# Side-chain replacements in a nanobody against acylphosphatase

The starting design is a 119-residue nanobody (VHH) that sits across several strands of acylphosphatase and their adjoining loops. Its second binding loop, CDR2, and nearby framework cover the strands, while CDR3 reaches the target's loops.

Target sequence: MANNEKLTTVDYEVFGRVQGVFFRKYTQAEGKKLGLVGWVQNTEQGTVRGQLQGPNCKIQAMKAWLKNKGSPKSRIDKAEFSNEKDIQKLVFEDFTVRK

Starting design: QVQLQESGGGLVQAGGSLRLSCAASGFTLSRSAMGWYRQAPGKEREFVAWIKTSGGTIFADSVKGRFTISRDNAKNTVYLQMNSLKPEDTAVYYCARHVSRRGGLYTYWGQGTQVTVSS

Co-folded model of the target and the binder:
């Protein structure tokens, strides 16, 4: 069944109390748990951003996690998603925390 | 040493409009992410709108399409334009400054301005 699953890429940015609350580490852990690849990074504006790639069903699950859960001490005001599209193959090998 | 001062709140009938202002002092507003939050009696403070330093804007689903956020860098002021107001928009509205520092995100709050929407 997974052989016919669409691969999806999406960019994301999460707003709220999402820095200094281990958000990047939890995002990496959840992404890996769902079998996704990509990256996560703190911004100078106080947000967290990155890219997700993987099976569409897992992408939708990760989007829900970013919108509604996050790390235990975080407070998510909003999650924005952009550049969502089908891809033929993954660009990333793993799910990294960027500086 | 007041850093954020809200104004423009008041009583308005449902369907009406109101513009809130947040005058900033002690920092350059264009270099900070800014936001609006609101708190109704007995409820937690909730997100309303966020404006990035780039000018990009983000809204809570409950106000999207009815509210806009903007900034005037010359006046060091952020505005929240509220249209099509509903009784459930009744709350104290707070301006917020978000600062990313070592140790995490710090949010600095204004004193708040009351908005009351009558049915």
């Amino acid at each position: 069944m997974a052989n016919n699953e669409k691969l999806t890429t999406v960019d994301y940015e999460v707003f709220g109390r999402v820095q200094g609350v281990f958000f990047r580490k939890y995002t990496q852990a959840e992404g890996k748990k769902l079998g996704l690849v990509g990256w996560v990074q703190n911004t100078e504006q106080g947000t967290v951003r990155g890219q997700l790639q993987g099976p569409n069903c897992k992408i939708q699950a990760m989007k829900a996690w970013l919108k509604n859960k996050g790390s235990p001490k975080s407070r998510i005001d909003k999650a924005e998603f952009s550049n969502e599209k089908d891809i033929q193959k993954l660009v990333f090998e793993d799910f990294t925390v960027r500086k | 040493q007041v850093q954020l001062q809200e104004s423009g709140g008041g009583l308005v009938q449902a369907g009406g409009s109101l513009r809130l202002s947040c005058a900033a002092s002690g920092f350059t507003l264009s270099r900070s992410a800014m936001g609006w939050y609101r708190q109704a009696p007995g409820k937690e403070r909730e997100f309303v709108a966020w404006i990035k330093t780039s000018g990009g804007t983000i809204f809570a689903d409950s106000v999207k399409g009815r509210f806009t956020i903007s900034r005037d860098n010359a006046k060091n002021t952020v505005y929240l334009q509220m249209n099509s107001l509903k009784p459930e928009d009744t709350a104290v509205y707070y301006c917020a400054r978000h600062v990313s520092r070592r140790g995490g995100l710090y949010t600095y709050w204004g004193q708040g301005t009351q908005v009351t929407v009558s049915s």

Residues are numbered sequentially along each chain, without an antibody numbering scheme. However plausible they look, all structures and binding effects here are computed, not measured.

Binder Trp50, Lys52 and Ile58 surround target Phe15. Framework Tyr37, Phe47 and Asp61 engage target Asp77 and Lys78. Binder Thr53 hydrogen-bonds to target Gln45, and CDR3 residues Ser100 and Leu105 to target Gln19. Each design is built on the best so far, the incumbent, and compared with it.

## Lys52→Phe/Thr53→Ser/Leu105→Phe

This variant's predicted affinity is far lower than the starting design's. Beforehand, binder Lys52 forms a salt bridge with target Glu13, Thr53 holds target Gln45, and Leu105 rests on target Gly46. The variant has no reliable bound structure, so the loss cannot be traced to one replacement.

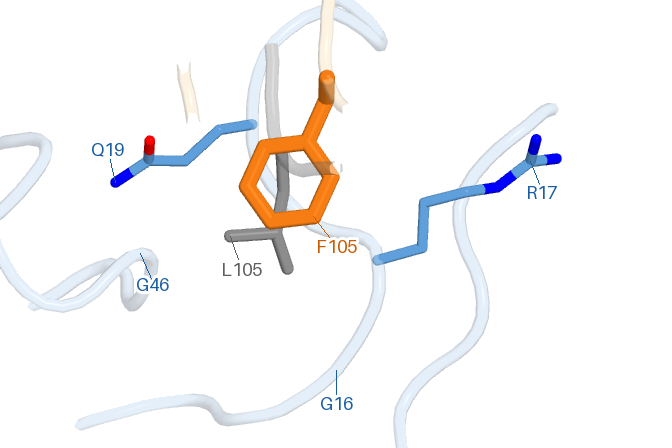
Leu105→Phe overlaid on the earlier pose near target Arg17, Gln19 and Gly46, with the old side chain gray, the new one orange and target residues blue. Here and below, any dashes link polar atoms that lie close in one sampled model; only those that persist from model to model count as bonds in the text.

## Lys52→Ile/Ile58→Trp/Leu105→Thr

Lys52→Ile/Ile58→Trp/Leu105→Thr: a much worse predicted binder. Binder Ile58 lies against target Phe15, Lys78 and Glu80, where an indole may be too bulky. That remains a guess, since the replacements come together and the variant's placement is uncertain.

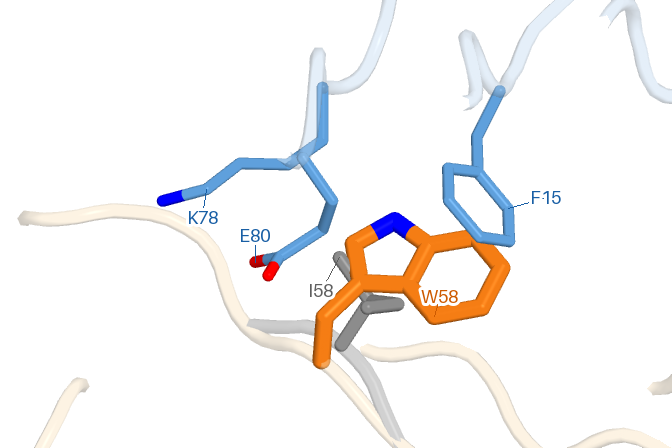
Ile58→Trp overlaid on the earlier pose, with target Phe15, Lys78 and Glu80.

## Lys52→Leu

Lys52→Leu within CDR2 is predicted to favor binding. Leucine gives up the salt bridge to target Glu13 but keeps the packing against target Phe15 and Gln45. Nearby, binder Trp50 gains a hydrogen bond to target Asp77 and loses contact with target Thr47. A nonpolar neighbor probably suits the phenyl ring better than a charge that is costly to shield from water. This design becomes the incumbent.

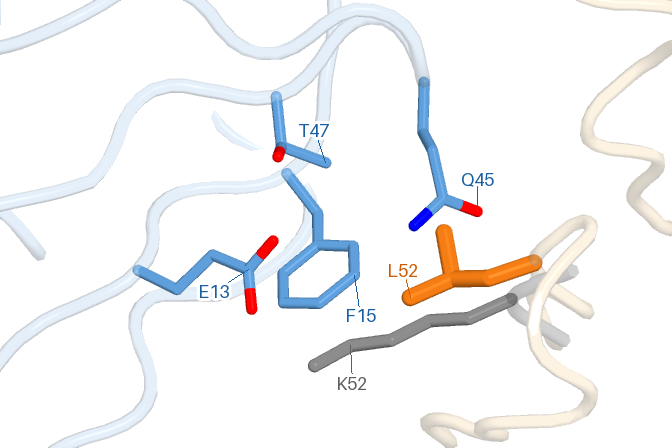
Lys52→Leu with target Glu13, Phe15, Gln45 and Thr47.

## Ile58→Arg/Ser100→Asn/Gly104→Thr

In the model, these replacements seem to diminish affinity sharply. They put a charge beside target Phe15, alter a hydrogen-bonding partner of target Gln19, and add a branched side chain where CDR3 only grazes target Gln19 and Gly20. No dependable complex emerges to show which matters.

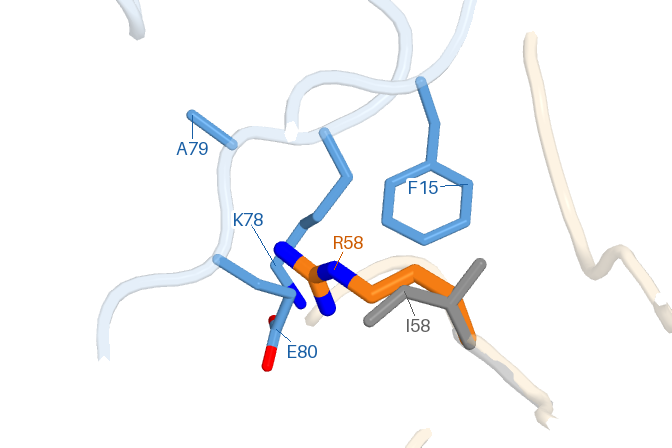
Ile58→Arg overlaid on the earlier pose, with target Phe15, Lys78, Ala79 and Glu80.

## Ile58→Val

As far as predicted binding goes, Ile58→Val is beneficial. Valine is a carbon smaller yet still reaches target Phe15, Lys78 and Glu80. Binder Trp50 regains contact with target Thr47, and binder Ser100 now rests against target Glu44, suggesting that the smaller side chain lets the surfaces settle together. Val58 is carried forward.

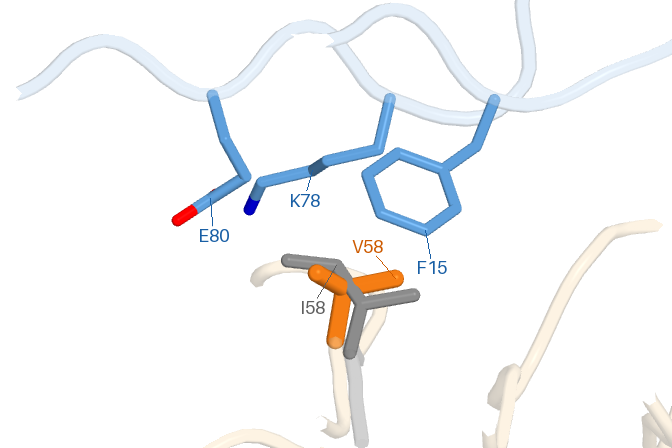
Ile58→Val with target Phe15, Lys78 and Glu80.

## Val58→Leu/Gly103→Glu/Gly104→Leu

Compared with the incumbent's, this variant's computed affinity is far lower. Where the binder's glycines only brush the target, Glu103 makes a backbone hydrogen bond with target Gly20, a salt bridge with target Arg24 and a hydrogen bond to target Asn42, and Leu104 leans on target Gly20. However, binder Leu58 no longer reaches target Glu80, and binder Leu105 loses its backbone bond with target Gln19. Those losses, or reduced loop flexibility, may outweigh the added contacts.

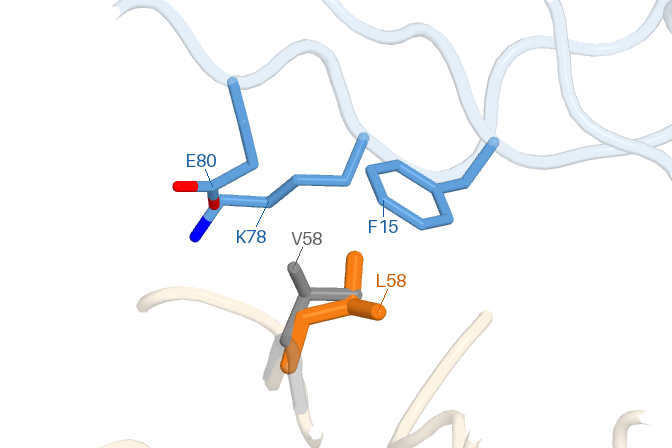
Val58→Leu with target Phe15, Lys78 and Glu80.

## Ser100→Phe

Ser100→Phe: a much weaker binder in the prediction. The serine hydrogen-bonds to target Gln19 and touches target Glu44, whereas phenylalanine has no hydroxyl and merely skims that glutamine. Binder Trp50 and Leu105 lose their packing against target Thr47 and Gly46, respectively. A new hydrogen bond from binder Tyr37 to target Arg75 apparently cannot compensate.

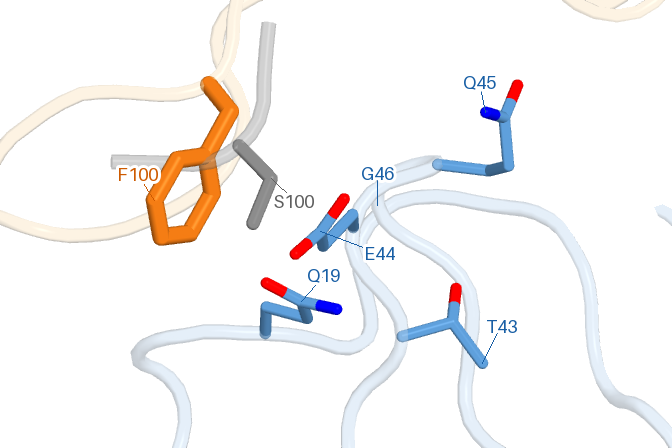
Ser100→Phe with target Gln19 and Thr43 through Gly46.

## Ser32→Tyr/Gly56→Ile/Gly104→Ser

Together, these replacements within the binding loops are expected to favor binding. Binder positions 32 and 56 make no lasting target contact before or after, and position 104 still only grazes target Gln19 and Gly20. The gain appears next door, in a backbone hydrogen bond between binder Gly103 and target Gly20. A change in loop shape is plausible, but no single replacement can take the credit. All three pass into the incumbent.

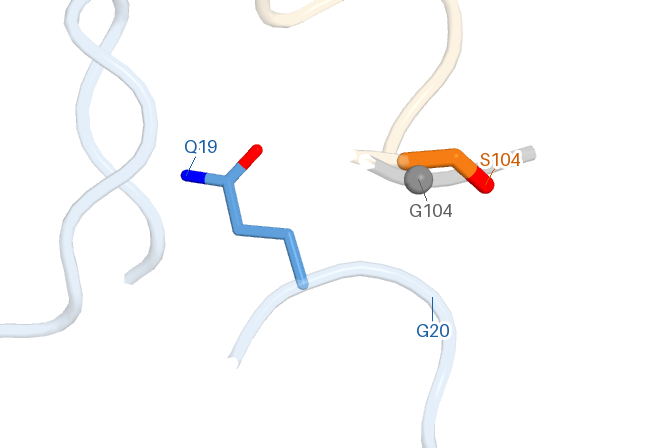
Gly104→Ser with target Gln19 and Gly20.

## Gly103→Ile

Gly103→Ile seems to diminish modelled affinity greatly. The glycine pairs its backbone with target Gly20, while the isoleucine variant cannot be placed with confidence. That close approach may require a backbone shape that a branched residue resists.

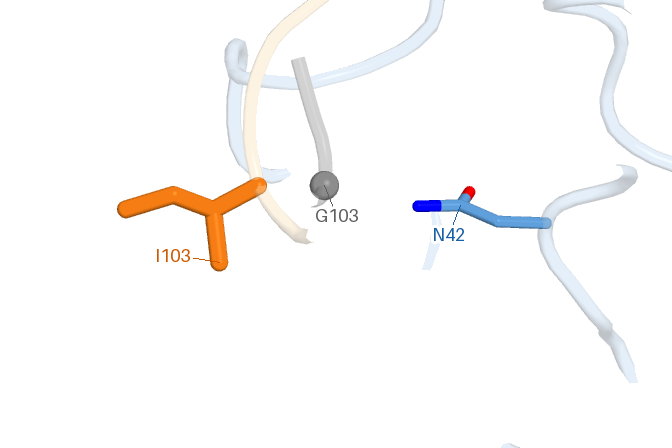
Gly103→Ile with target Asn42.

## Leu52→Gln

For predicted binding, Leu52→Gln is strongly detrimental. Leucine's packing against target Phe15 and Gln45 gives way to an uncertain complex. The polar amide may offer the target ring less nonpolar surface than either leucine or the long hydrocarbon stem of the original lysine.

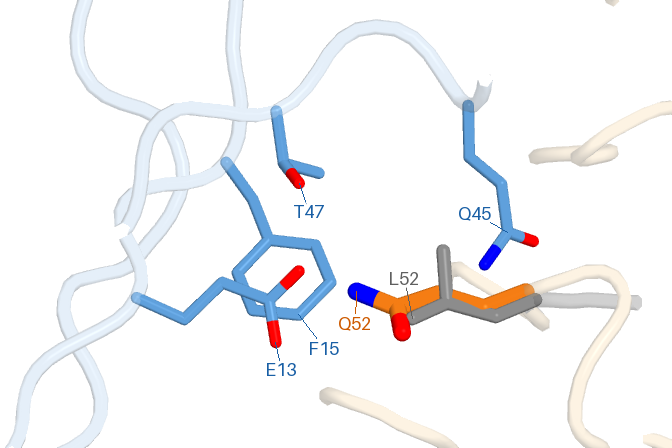
Leu52→Gln overlaid on the earlier pose, with target Glu13, Phe15, Gln45 and Thr47.

## Leu52→Phe

The Leu52→Phe variant's expected affinity is far below the incumbent's. No trustworthy binding arrangement replaces leucine's fit between target Phe15 and Gln45. Hydrophobicity alone seems insufficient, perhaps because a rigid ring is the wrong shape for this space.

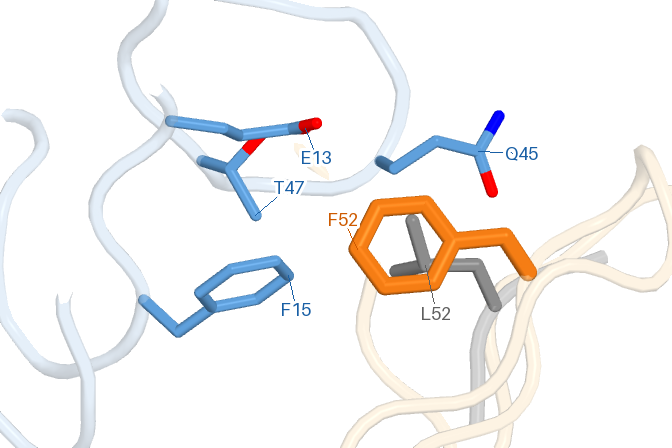
Leu52→Phe with target Glu13, Phe15, Gln45 and Thr47.

## Thr53→Ser

Thr53→Ser: a better predicted binder. Serine keeps the backbone and side-chain hydrogen bonds to target Gln45, although binder positions 52 and 53 stop packing against it. In exchange, the backbones of CDR1 residues Arg31 and Ala33 gain hydrogen bonds to that glutamine. Removing the methyl group may let its amide settle against CDR1. Ser53, earlier part of an unfavorable combination, joins the incumbent.

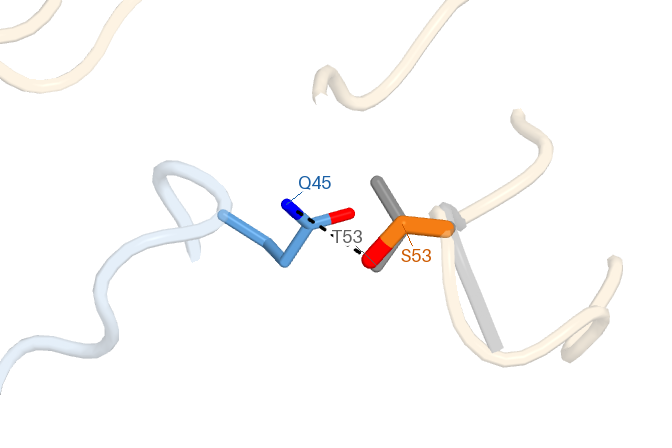
Thr53→Ser with target Gln45.

## Ser100→His

Ser100→His within CDR3 is predicted to disfavor binding. Like the incumbent's serine, histidine hydrogen-bonds to target Gln19 and the backbone of target Thr43, and touches target Glu44. Elsewhere, the CDR1 bonds to target Gln45 disappear, as does the bond between binder Leu105 and target Gln19. The larger side chain may keep its own contacts by displacing others.

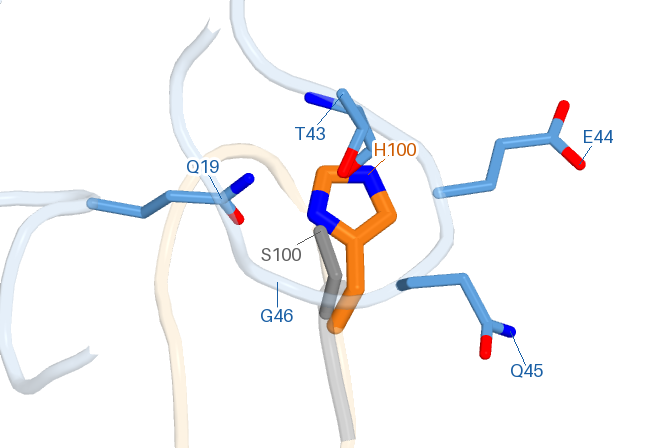
Ser100→His with target Gln19 and Thr43 through Gly46.

## Ser100→Tyr

Ser100→Tyr seems to cut computed affinity steeply. The ring lies against target Gln19 and Glu44 but makes neither of serine's hydrogen bonds. Binder Leu52 regains contact with target Gln45, while binder Arg31 and Ala33 lose their hold on it. Again, bulk here appears to unsettle the wider interface.

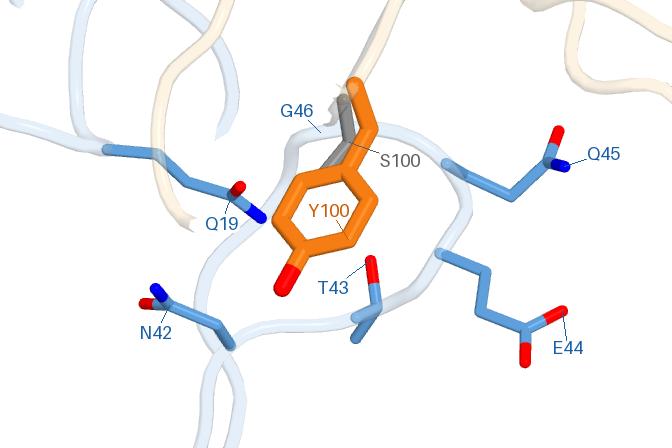
Ser100→Tyr with target Gln19 and Asn42 through Gly46.

## Leu52→Asn/Val58→Asn/Gly103→Lys

As far as modelled binding goes, this combination is highly detrimental. It turns two nonpolar neighbors of target Phe15 into amides and removes the glycine that pairs with target Gly20. Any of these could hurt, and no reliable structure is available to separate them.

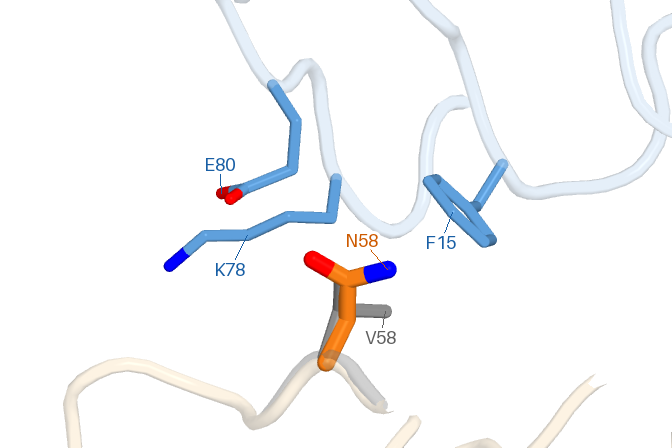
Val58→Asn overlaid on the earlier pose, with target Phe15, Lys78 and Glu80.

## Ala33→His

The Ala33→His variant's predicted affinity is much lower than the incumbent's. The CDR1 alanine nestles against target Gln45 and bonds to it through the backbone, whereas the variant has no well-defined placement. There is probably too little room for an imidazole.

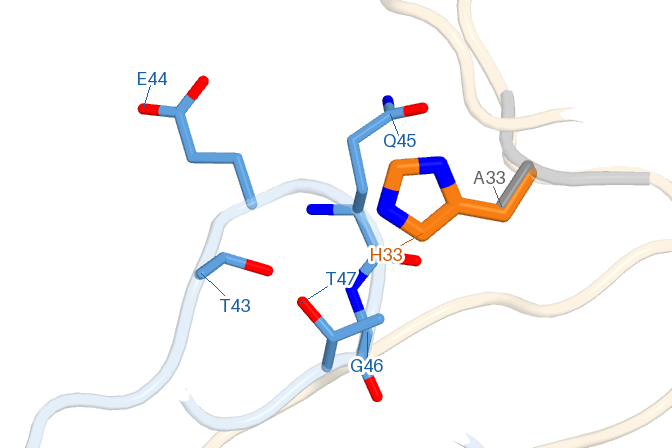
Ala33→His overlaid on the earlier pose, with target Thr43 through Thr47.

## The final design and what the target wants

The best design carries Ser32→Tyr/Lys52→Leu/Thr53→Ser/Gly56→Ile/Ile58→Val/Gly104→Ser. It is predicted to bind far better than the start, with a confidently modelled interface.

Final design: QVQLQESGGGLVQAGGSLRLSCAASGFTLSRYAMGWYRQAPGKEREFVAWILSSGITVFADSVKGRFTISRDNAKNTVYLQMNSLKPEDTAVYYCARHVSRRGSLYTYWGQGTQVTVSS

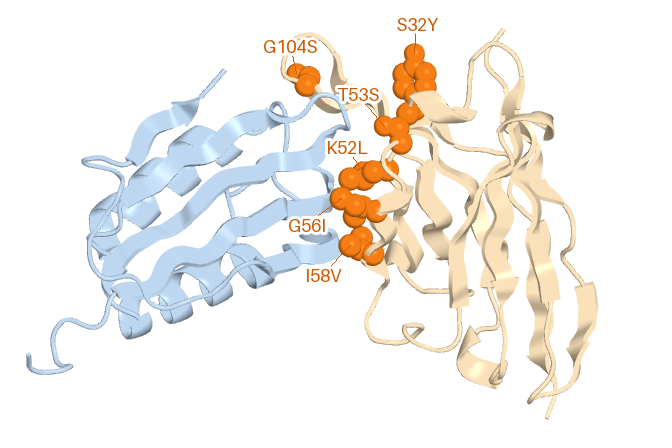
The final complex, with the target pale blue, the binder pale orange and side chains that differ from the start as orange spheres.

The predictions favor a closely fitted nonpolar patch around target Phe15, made of binder Trp50, Leu52 and Val58. At binder position 52, leucine is preferred even to a salt-bridging lysine, while glutamine and phenylalanine fare poorly. Target Asp77 and Lys78 are met by the binder's aromatic Tyr37 and Phe47, the Phe59 backbone and acidic Asp61, with binder Lys64 leaving a like charge near target Lys78. These last positions and Trp50 are never varied, so their ideal chemistry remains open.

Along the target's loops, the predictions favor small binder residues that allow close hydrogen bonding: Ala33 and Ser53 at target Gln45, Ser100 at target Gln19 and Thr43, and Gly103 at target Gly20. They disfavor bulk at binder positions 33, 100 and 103, and changes that cost the CDR1 or Leu105 backbone bonds, even when new side-chain contacts appear in return.